Minibinder variants against a Gilvimarinus DUF5329 domain-containing protein

Target, DUF5329 domain-containing protein from Gilvimarinus: MLRKISVYFFSLFISIAACAASDEEEIQYLIDFVAESGVTFIRNGSEHSAREAAEHLQMKYNRASRYAKDAEGFIDNLASKSSITRRPYQVVLADGTMLNASDWLYSALRQYRAQADSEAAP

Starting minibinder: PSLAAERRRRRKQARDYRRAYRDYKRRMRRAYREARRAGLSPGEIAAVLLAVKQQYEAQVVLMKLEAEQRAREQ

Backbone model:
Amino acid sequence: MLRKISVYFFSLFISIAACAASDEEEIQYLIDFVAESGVTFIRNGSEHSAREAAEHLQMKYNRASRYAKDAEGFIDNLASKSSITRRPYQVVLADGTMLNASDWLYSALRQYRAQADSEAAP
Amino acid sequence: PSLAAERRRRRKQARDYRRAYRDYKRRMRRAYREARRAGLSPGEIAAVLLAVKQQYEAQVVLMKLEAEQRAREQ
């Protein structure tokens, strides 16, 4: 009985730590993905470079990380819309396609997770 | 910056905060109605409303950061 409880407690503790590291890793991936993307960000009708946008997202995360406990929270609460106007951020891809930044970031997150699952599978 | 310019900036900030709060209340009412129509349990409804509240709280923090930035530039 006590050895069984100890093993479960130890396993649970390891799983919790791994989940927290995974969340922060995903958020940092998204910021880096923005920085290296080469897309144009549209914020309130103004154009910004991808690196400027990544710096802005990093500053928001550093000051408001309690509202971004996971990648979904980061996208929804910090990376989707102007705080003042509530206009969605948009990105313009190299081919001229315009997307909401939130949709684009969720797509990047799904691809990142799919790659991580592929690497973990036998 | 002049006293008149500072008063205009403060009035704009107050309008922005009032608008954010009105928008938040509207989003809360809409989220509640949609959750009820979808047949969500009381616990599920509470979770949906908490997410809307957290997004509003993040917005307010970010608005304060923006206001601080603009004040330094003057």

All structures and effects on binding here are computed predictions, presumably reasonable but not measured.

Variant 1. The change is Asp16→Asn, in the binder's first helix. The complex is predicted to hold together about as tightly as that of the starting design. Asp16 only grazes target Ile84, and Asn16 does the same. The two side chains are close in size and shape, and a nonpolar isoleucine offers no partner for either a carboxylate or an amide, which may be why removing the charge matters so little. The starting design remains the best design so far.

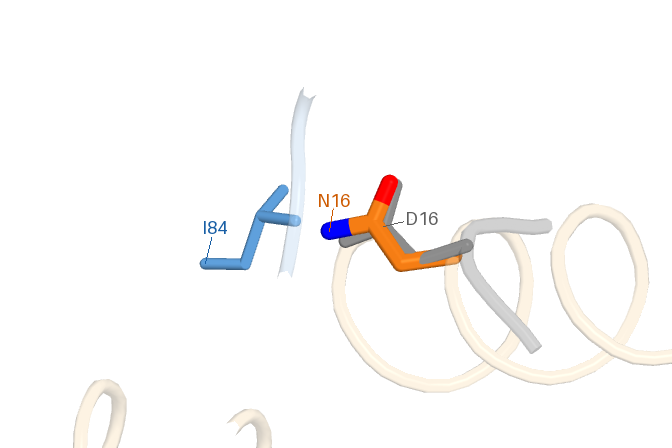
Binder Asp16→Asn beside target Ile84, with the old side chain in gray, the new one in orange and the target residue in blue. These views use one predicted model apiece and draw its polar contacts as dashes; some don't hold up in repeat predictions, and the text doesn't count them.

Variant 2. The binder bearing Arg27→Trp, also in the first helix, is predicted to underperform the best design so far. Arg27 rests against target Arg86, even though this brings two positive charges together. Trp27 removes that pairing but makes only slight contact with Arg86, and elsewhere binder Glu66 loses its packing against target Ile84. The lost packing seems to cost more than any relief from charge repulsion returns. Arg27 stays.

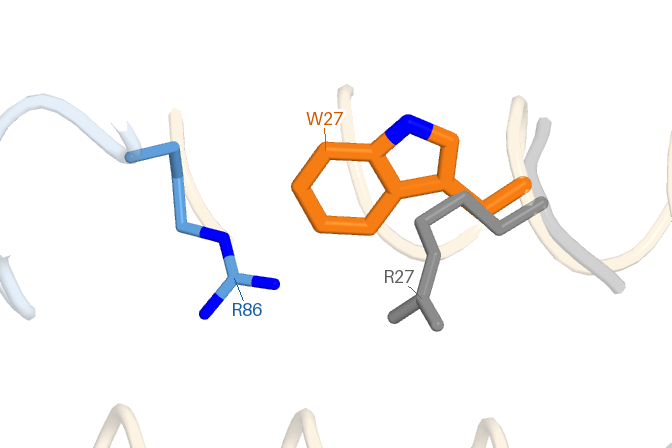
Binder Arg27→Trp, drawn with target Arg86.

Variant 3. With Ala58→Ser in place in the second helix, the binder is expected to bind the target better than the best design so far. Ala58 lies against target Tyr67 and Asn77, whereas Ser58 keeps only the Tyr67 contact, so the local contacts do not explain the gain. Further away, binder Asp16 and Met63 now pack against target Ile84, binder Glu66 forms a salt bridge with target Lys60, and binder Arg27 no longer holds its charge close to target Arg86. In exchange, binder Glu57 loses its packing with target Tyr67, and binder Leu62 with target Lys60. The benefit may come from a small resettling of the whole interface. Ser58 is carried forward.

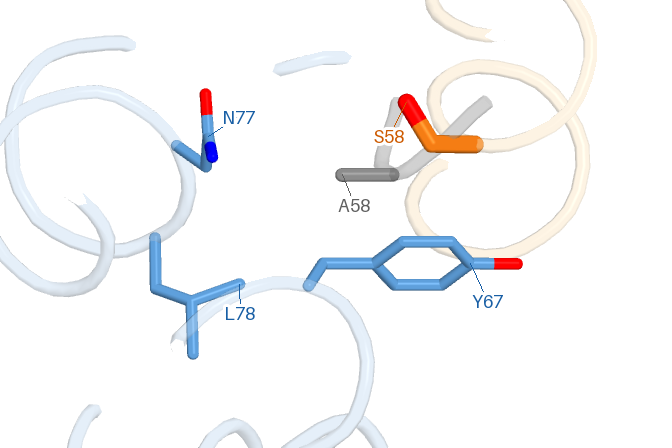
Binder Ala58→Ser, drawn with target Tyr67, Asn77 and Leu78.

Variant 4. Predicted affinity after Glu68→Asp, toward the end of the second helix, stands below that of the best design so far. Glu68 forms a salt bridge with Arg63, which sits on a target helix, while Asp68 makes no lasting contact with the target. Aspartate keeps the negative charge but is one methylene shorter, so the likely problem is reach. A matching charge helps little if the side chain cannot deliver it to its partner. Glu68 stays.

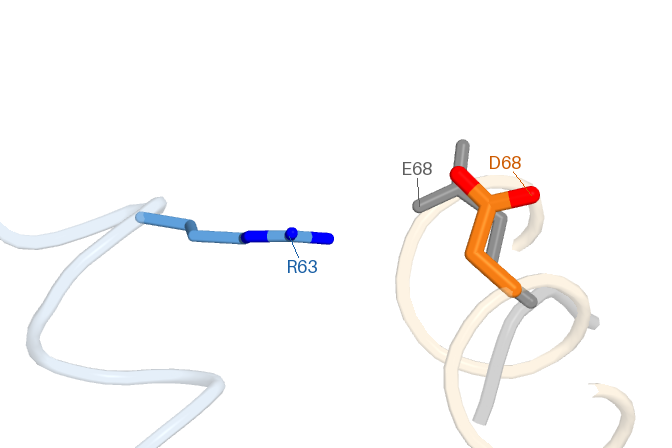
Binder Glu68→Asp, drawn with target Arg63.

Variant 5. Gln59→Arg, in the second helix, is a predicted gain for binding over the best design so far. Gln59 makes a hydrogen bond to the backbone of Ser83, in a target loop. Arg59 bonds to the backbone of both Ser83 and Ile84, and lies against Ser83 and Arg86 of the same loop. Arginine is long and carries several hydrogen bond donors, which suits exposed backbone carbonyls. There are apparent costs: binder Arg59 and Arg27 both now sit near the positive charge of target Arg86, and binder Glu66 loses a hydrogen bond to target Ser83. The fuller grip on the loop seems to outweigh them. Arg59 is carried forward along with Ser58.

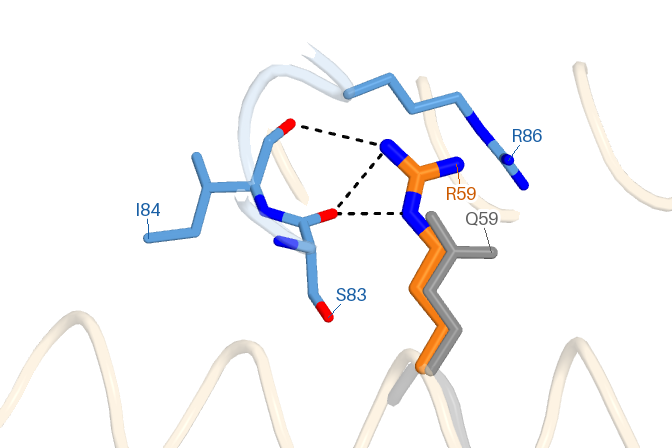
Binder Gln59→Arg, drawn with target Ser83, Ile84 and Arg86.

Variant 6. Here the binder carries Arg59→Glu, and in predicted binding it falls far short of the best design so far. The hydrogen bonds from Arg59 to the backbone of target Ser83 and Ile84 disappear, and Glu59 only brushes target Ser83 and Arg86. Binder Glu66 also loses its packing against target Lys60. On charge alone, an acid beside target Arg86 looks attractive, but a carboxylate cannot donate hydrogen bonds to backbone carbonyls. Glutamine and arginine both can, so the three residues seen at this position suggest that donating to the loop matters more than complementing its charge. Arg59 stays.

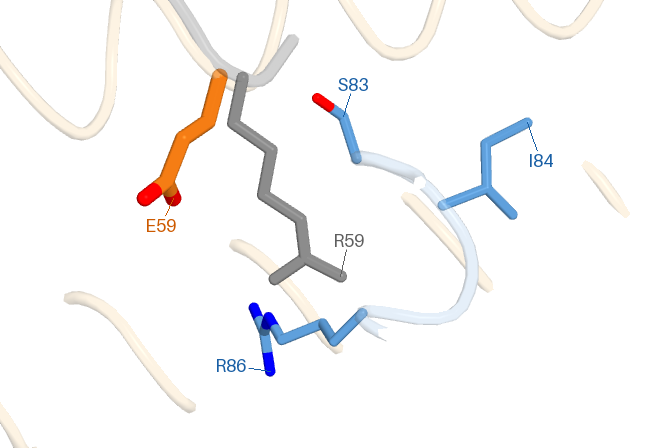
Binder Arg59→Glu, drawn with target Ser83, Ile84 and Arg86.

Variant 7. The complex between the target and the Val61→Leu variant is modelled as less tight than that of the best design so far. Val61, in the second helix, sits against target Tyr67. Leu61 keeps that contact and also reaches target Ala64. Elsewhere, binder Glu66 gains a hydrogen bond to target Tyr89 and binder Gln69 meets target His56, while binder Lys64 replaces binder Arg72 as a positive charge close to target Arg63. These contacts do not readily explain the loss. The larger side chain may nudge the helix into a less favorable position, and added contacts need not mean a better fit. Val61 stays.

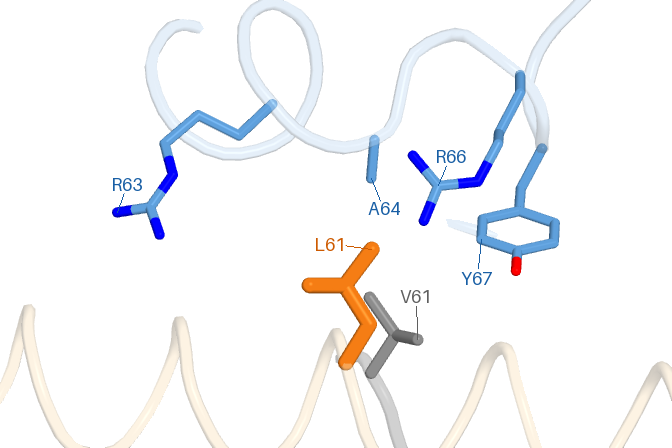
Binder Val61→Leu, drawn with target Arg63, Ala64, Arg66 and Tyr67.

Variant 8. The binder bearing Met63→Arg, in the second helix, is predicted to perform far worse than the best design so far. Binder Met63 nestles against Ser83 and Ile84 of the target loop. With arginine there, the binder cannot be placed reliably on the target, so there are no new contacts to interpret. One plausible reading is that a flexible, nonpolar side chain suits the surface of Ile84, whereas a charged group would have to shed water there with no acidic partner. Met63 stays.

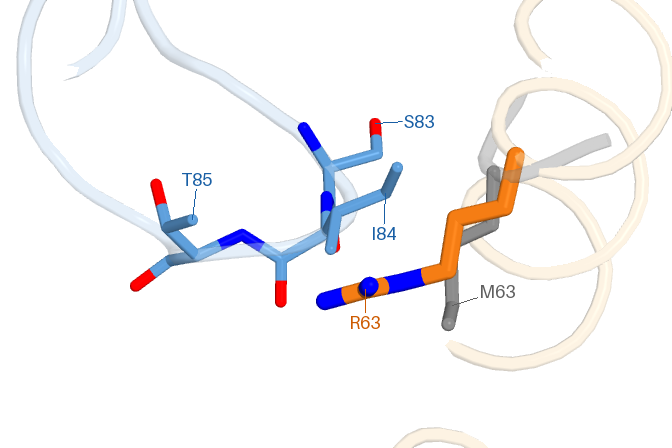
Binder Met63→Arg, with the variant laid onto the earlier design's pose and target Ser83, Ile84 and Thr85 drawn.

Variant 9. With Glu57→Trp in place in the second helix, the binder is expected to bind much more weakly than the best design so far. Glu57 makes only glancing contact with target Tyr67, yet the Trp57 variant has no trustworthy bound arrangement. So faint a contact does not account for so large a loss. The bulky indole may interfere with docking, or the glutamate may help stabilize this arginine-rich binder, but neither idea is established. Glu57 stays.

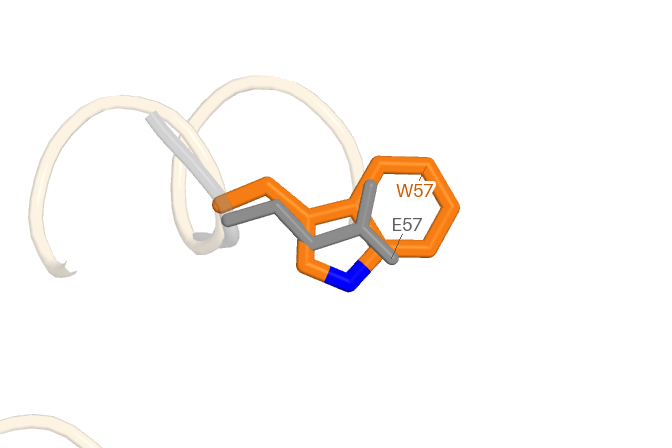
Binder Glu57→Trp, with the variant laid onto the earlier design's pose and no target residue close enough to draw.

Variant 10. Computed affinity after Ser58→Met stands above that of the best design so far. Ser58 touches only target Tyr67, while Met58 reaches from the second helix to both Tyr67 and Asn77. Contact with target Asn77 cannot be the whole explanation, because the original alanine has it too and fares worse than serine. More likely the long, flexible methionine fills the space by these two residues more completely than either small side chain, and its sulfur-containing end is a good general match for an aromatic ring. Met58 replaces Ser58 and is carried forward with Arg59.

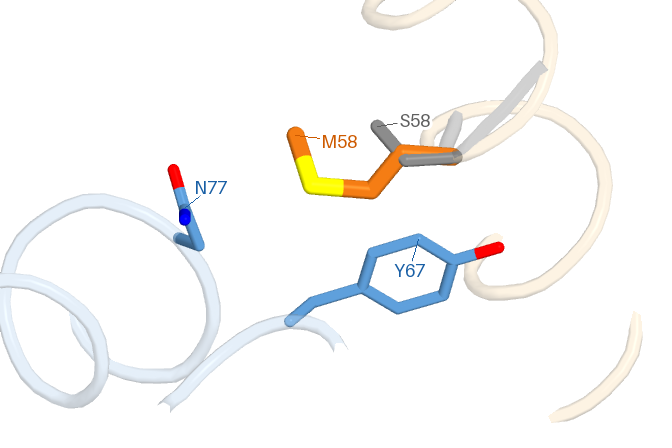
Binder Ser58→Met, drawn with target Tyr67 and Asn77.

Variant 11. Leu62→Pro is a large predicted loss for binding relative to the best design so far. Leu62 sits in the middle of the binding stretch of the second helix and makes a hydrophobic contact with target Leu78. The proline variant yields no dependable model of the complex. Proline lacks the backbone amide hydrogen that a helix needs, and it cannot reach as far as leucine. It probably both removes the Leu78 contact and distorts the helix that presents the neighboring interface residues. Leu62 stays.

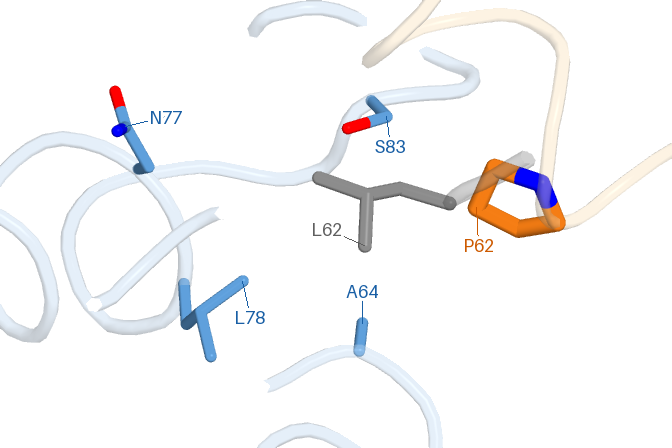
Binder Leu62→Pro, with the variant laid onto the earlier design's pose and target Ala64, Asn77, Leu78 and Ser83 drawn.

Variant 12. This binder carries Glu6→Arg, and it roughly matches the best design so far in predicted binding. Position 6 lies near the start of the first helix, where neither glutamate nor arginine keeps any contact with the target. Even a full charge reversal has little effect, presumably because it falls outside the interface. The change is not kept.

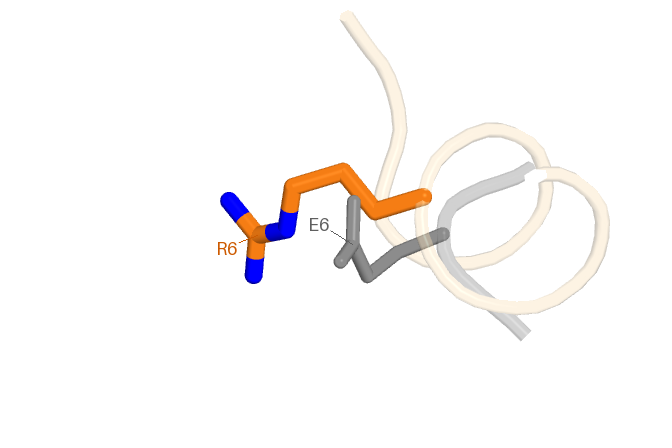
Binder Glu6→Arg, with no target residue close enough to draw.

Variant 13. The complex between the target and the Leu50→Lys variant is predicted to be about as tight as that of the best design so far. Leu50 belongs to the second helix but comes before the stretch that meets the target, and neither it nor Lys50 makes a persistent contact. Both residues are comfortable in a helix, which may be why trading a nonpolar side chain for a charged one is tolerated. Leu50 stays.

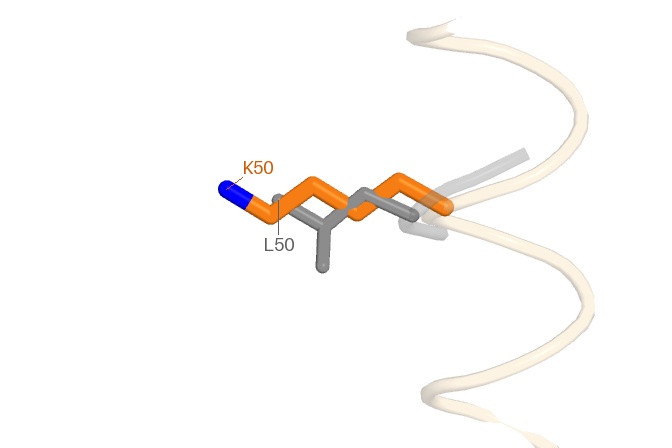
Binder Leu50→Lys, with no target residue near enough to be shown.

Variant 14. The binder bearing Tyr17→Leu, in the first helix, is expected to perform much like the best design so far. Although the neighboring Asp16 reaches target Ile84, neither Tyr17 nor Leu17 steadily engages the target. The aromatic ring and its hydroxyl appear dispensable for the modelled interface, and leucine brings no clear advantage. Tyr17 stays.

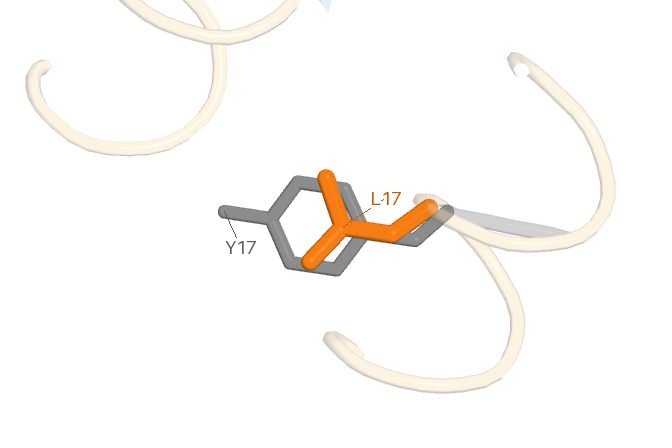
Binder Tyr17→Leu, with no target residue close enough to draw.

Variant 15. With Gln69→Ile in place near the end of the second helix, the binder is predicted to bind about as well as the best design so far. Gln69 leans on target Met59. Ile69 keeps that contact and adds target His56 and Lys60, and binder Leu65 also comes against Lys60. A nonpolar side chain fits this patch, but the wider contact brings no clear benefit, perhaps because it is shallow packing near the edge of the interface. Gln69 stays.

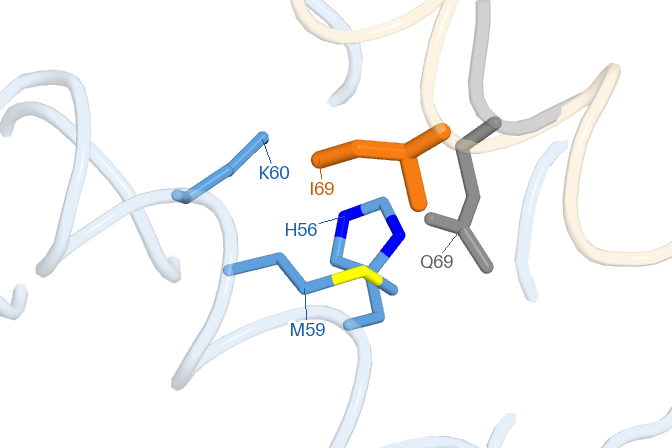
Binder Gln69→Ile, drawn with target His56, Met59 and Lys60.

Variant 16. Modelled affinity after Asp23→Tyr, in the first helix, stands about level with that of the best design so far. Asp23 has no regular contact with the target. Tyr23 lies against target Arg86, and binder Arg27 no longer holds its charge near that residue. An aromatic ring beside an arginine is often favorable, as is separating like charges, so the contacts leave the flat result unexplained. The change is not kept.

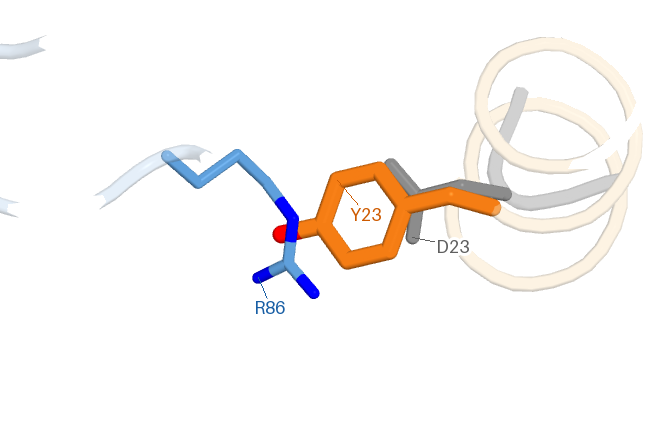
Binder Asp23→Tyr, drawn with target Arg86.

The best design overall is variant 10, which is predicted to bind far better than the starting design. It differs from the start by Ala58→Met, reached by way of serine, and by Gln59→Arg.

Final sequence: PSLAAERRRRRKQARDYRRAYRDYKRRMRRAYREARRAGLSPGEIAAVLLAVKQQYEMRVVLMKLEAEQRAREQ

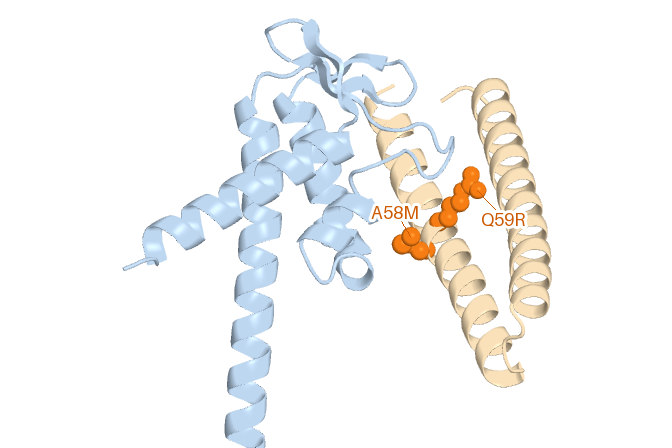
The whole final complex, with the target in pale blue, the binder in pale orange and the side chains that differ from the start as orange spheres.

The predictions favor a binder whose second helix, from about position 58 onward, spans both the target's helical surface and its loop around Ser83. On the helical side they favor nonpolar side chains of the right size: methionine at 58 against target Tyr67 and Asn77, valine in preference to leucine at 61 against target Tyr67, and leucine at 62 against target Leu78. On the loop side they favor a long hydrogen bond donor at 59, where arginine reaches the backbone of target Ser83 and Ile84 despite the nearby Arg86, and a flexible nonpolar residue such as methionine at 63.

Acidic side chains meet the target's basic residues. Binder position 68 appears to need the length of glutamate to reach target Arg63. In the final model, binder Glu66 pairs with target Lys60 and hydrogen bonds to target Ser82 and the Ser83 backbone, binder Glu73 pairs with target Arg43, and binder Leu65 rests on target Met59 and Arg63, although no variant tests these three positions.

The predictions weigh most heavily against glutamate at binder position 59, proline at 62, arginine at 63 and tryptophan at 57, and also against tryptophan at 27, leucine at 61 and aspartate at 68. They are largely indifferent to the changes tried at 6, 16, 17 and 50, which have little or no contact with the target, and to the extra packing offered at 23 and 69.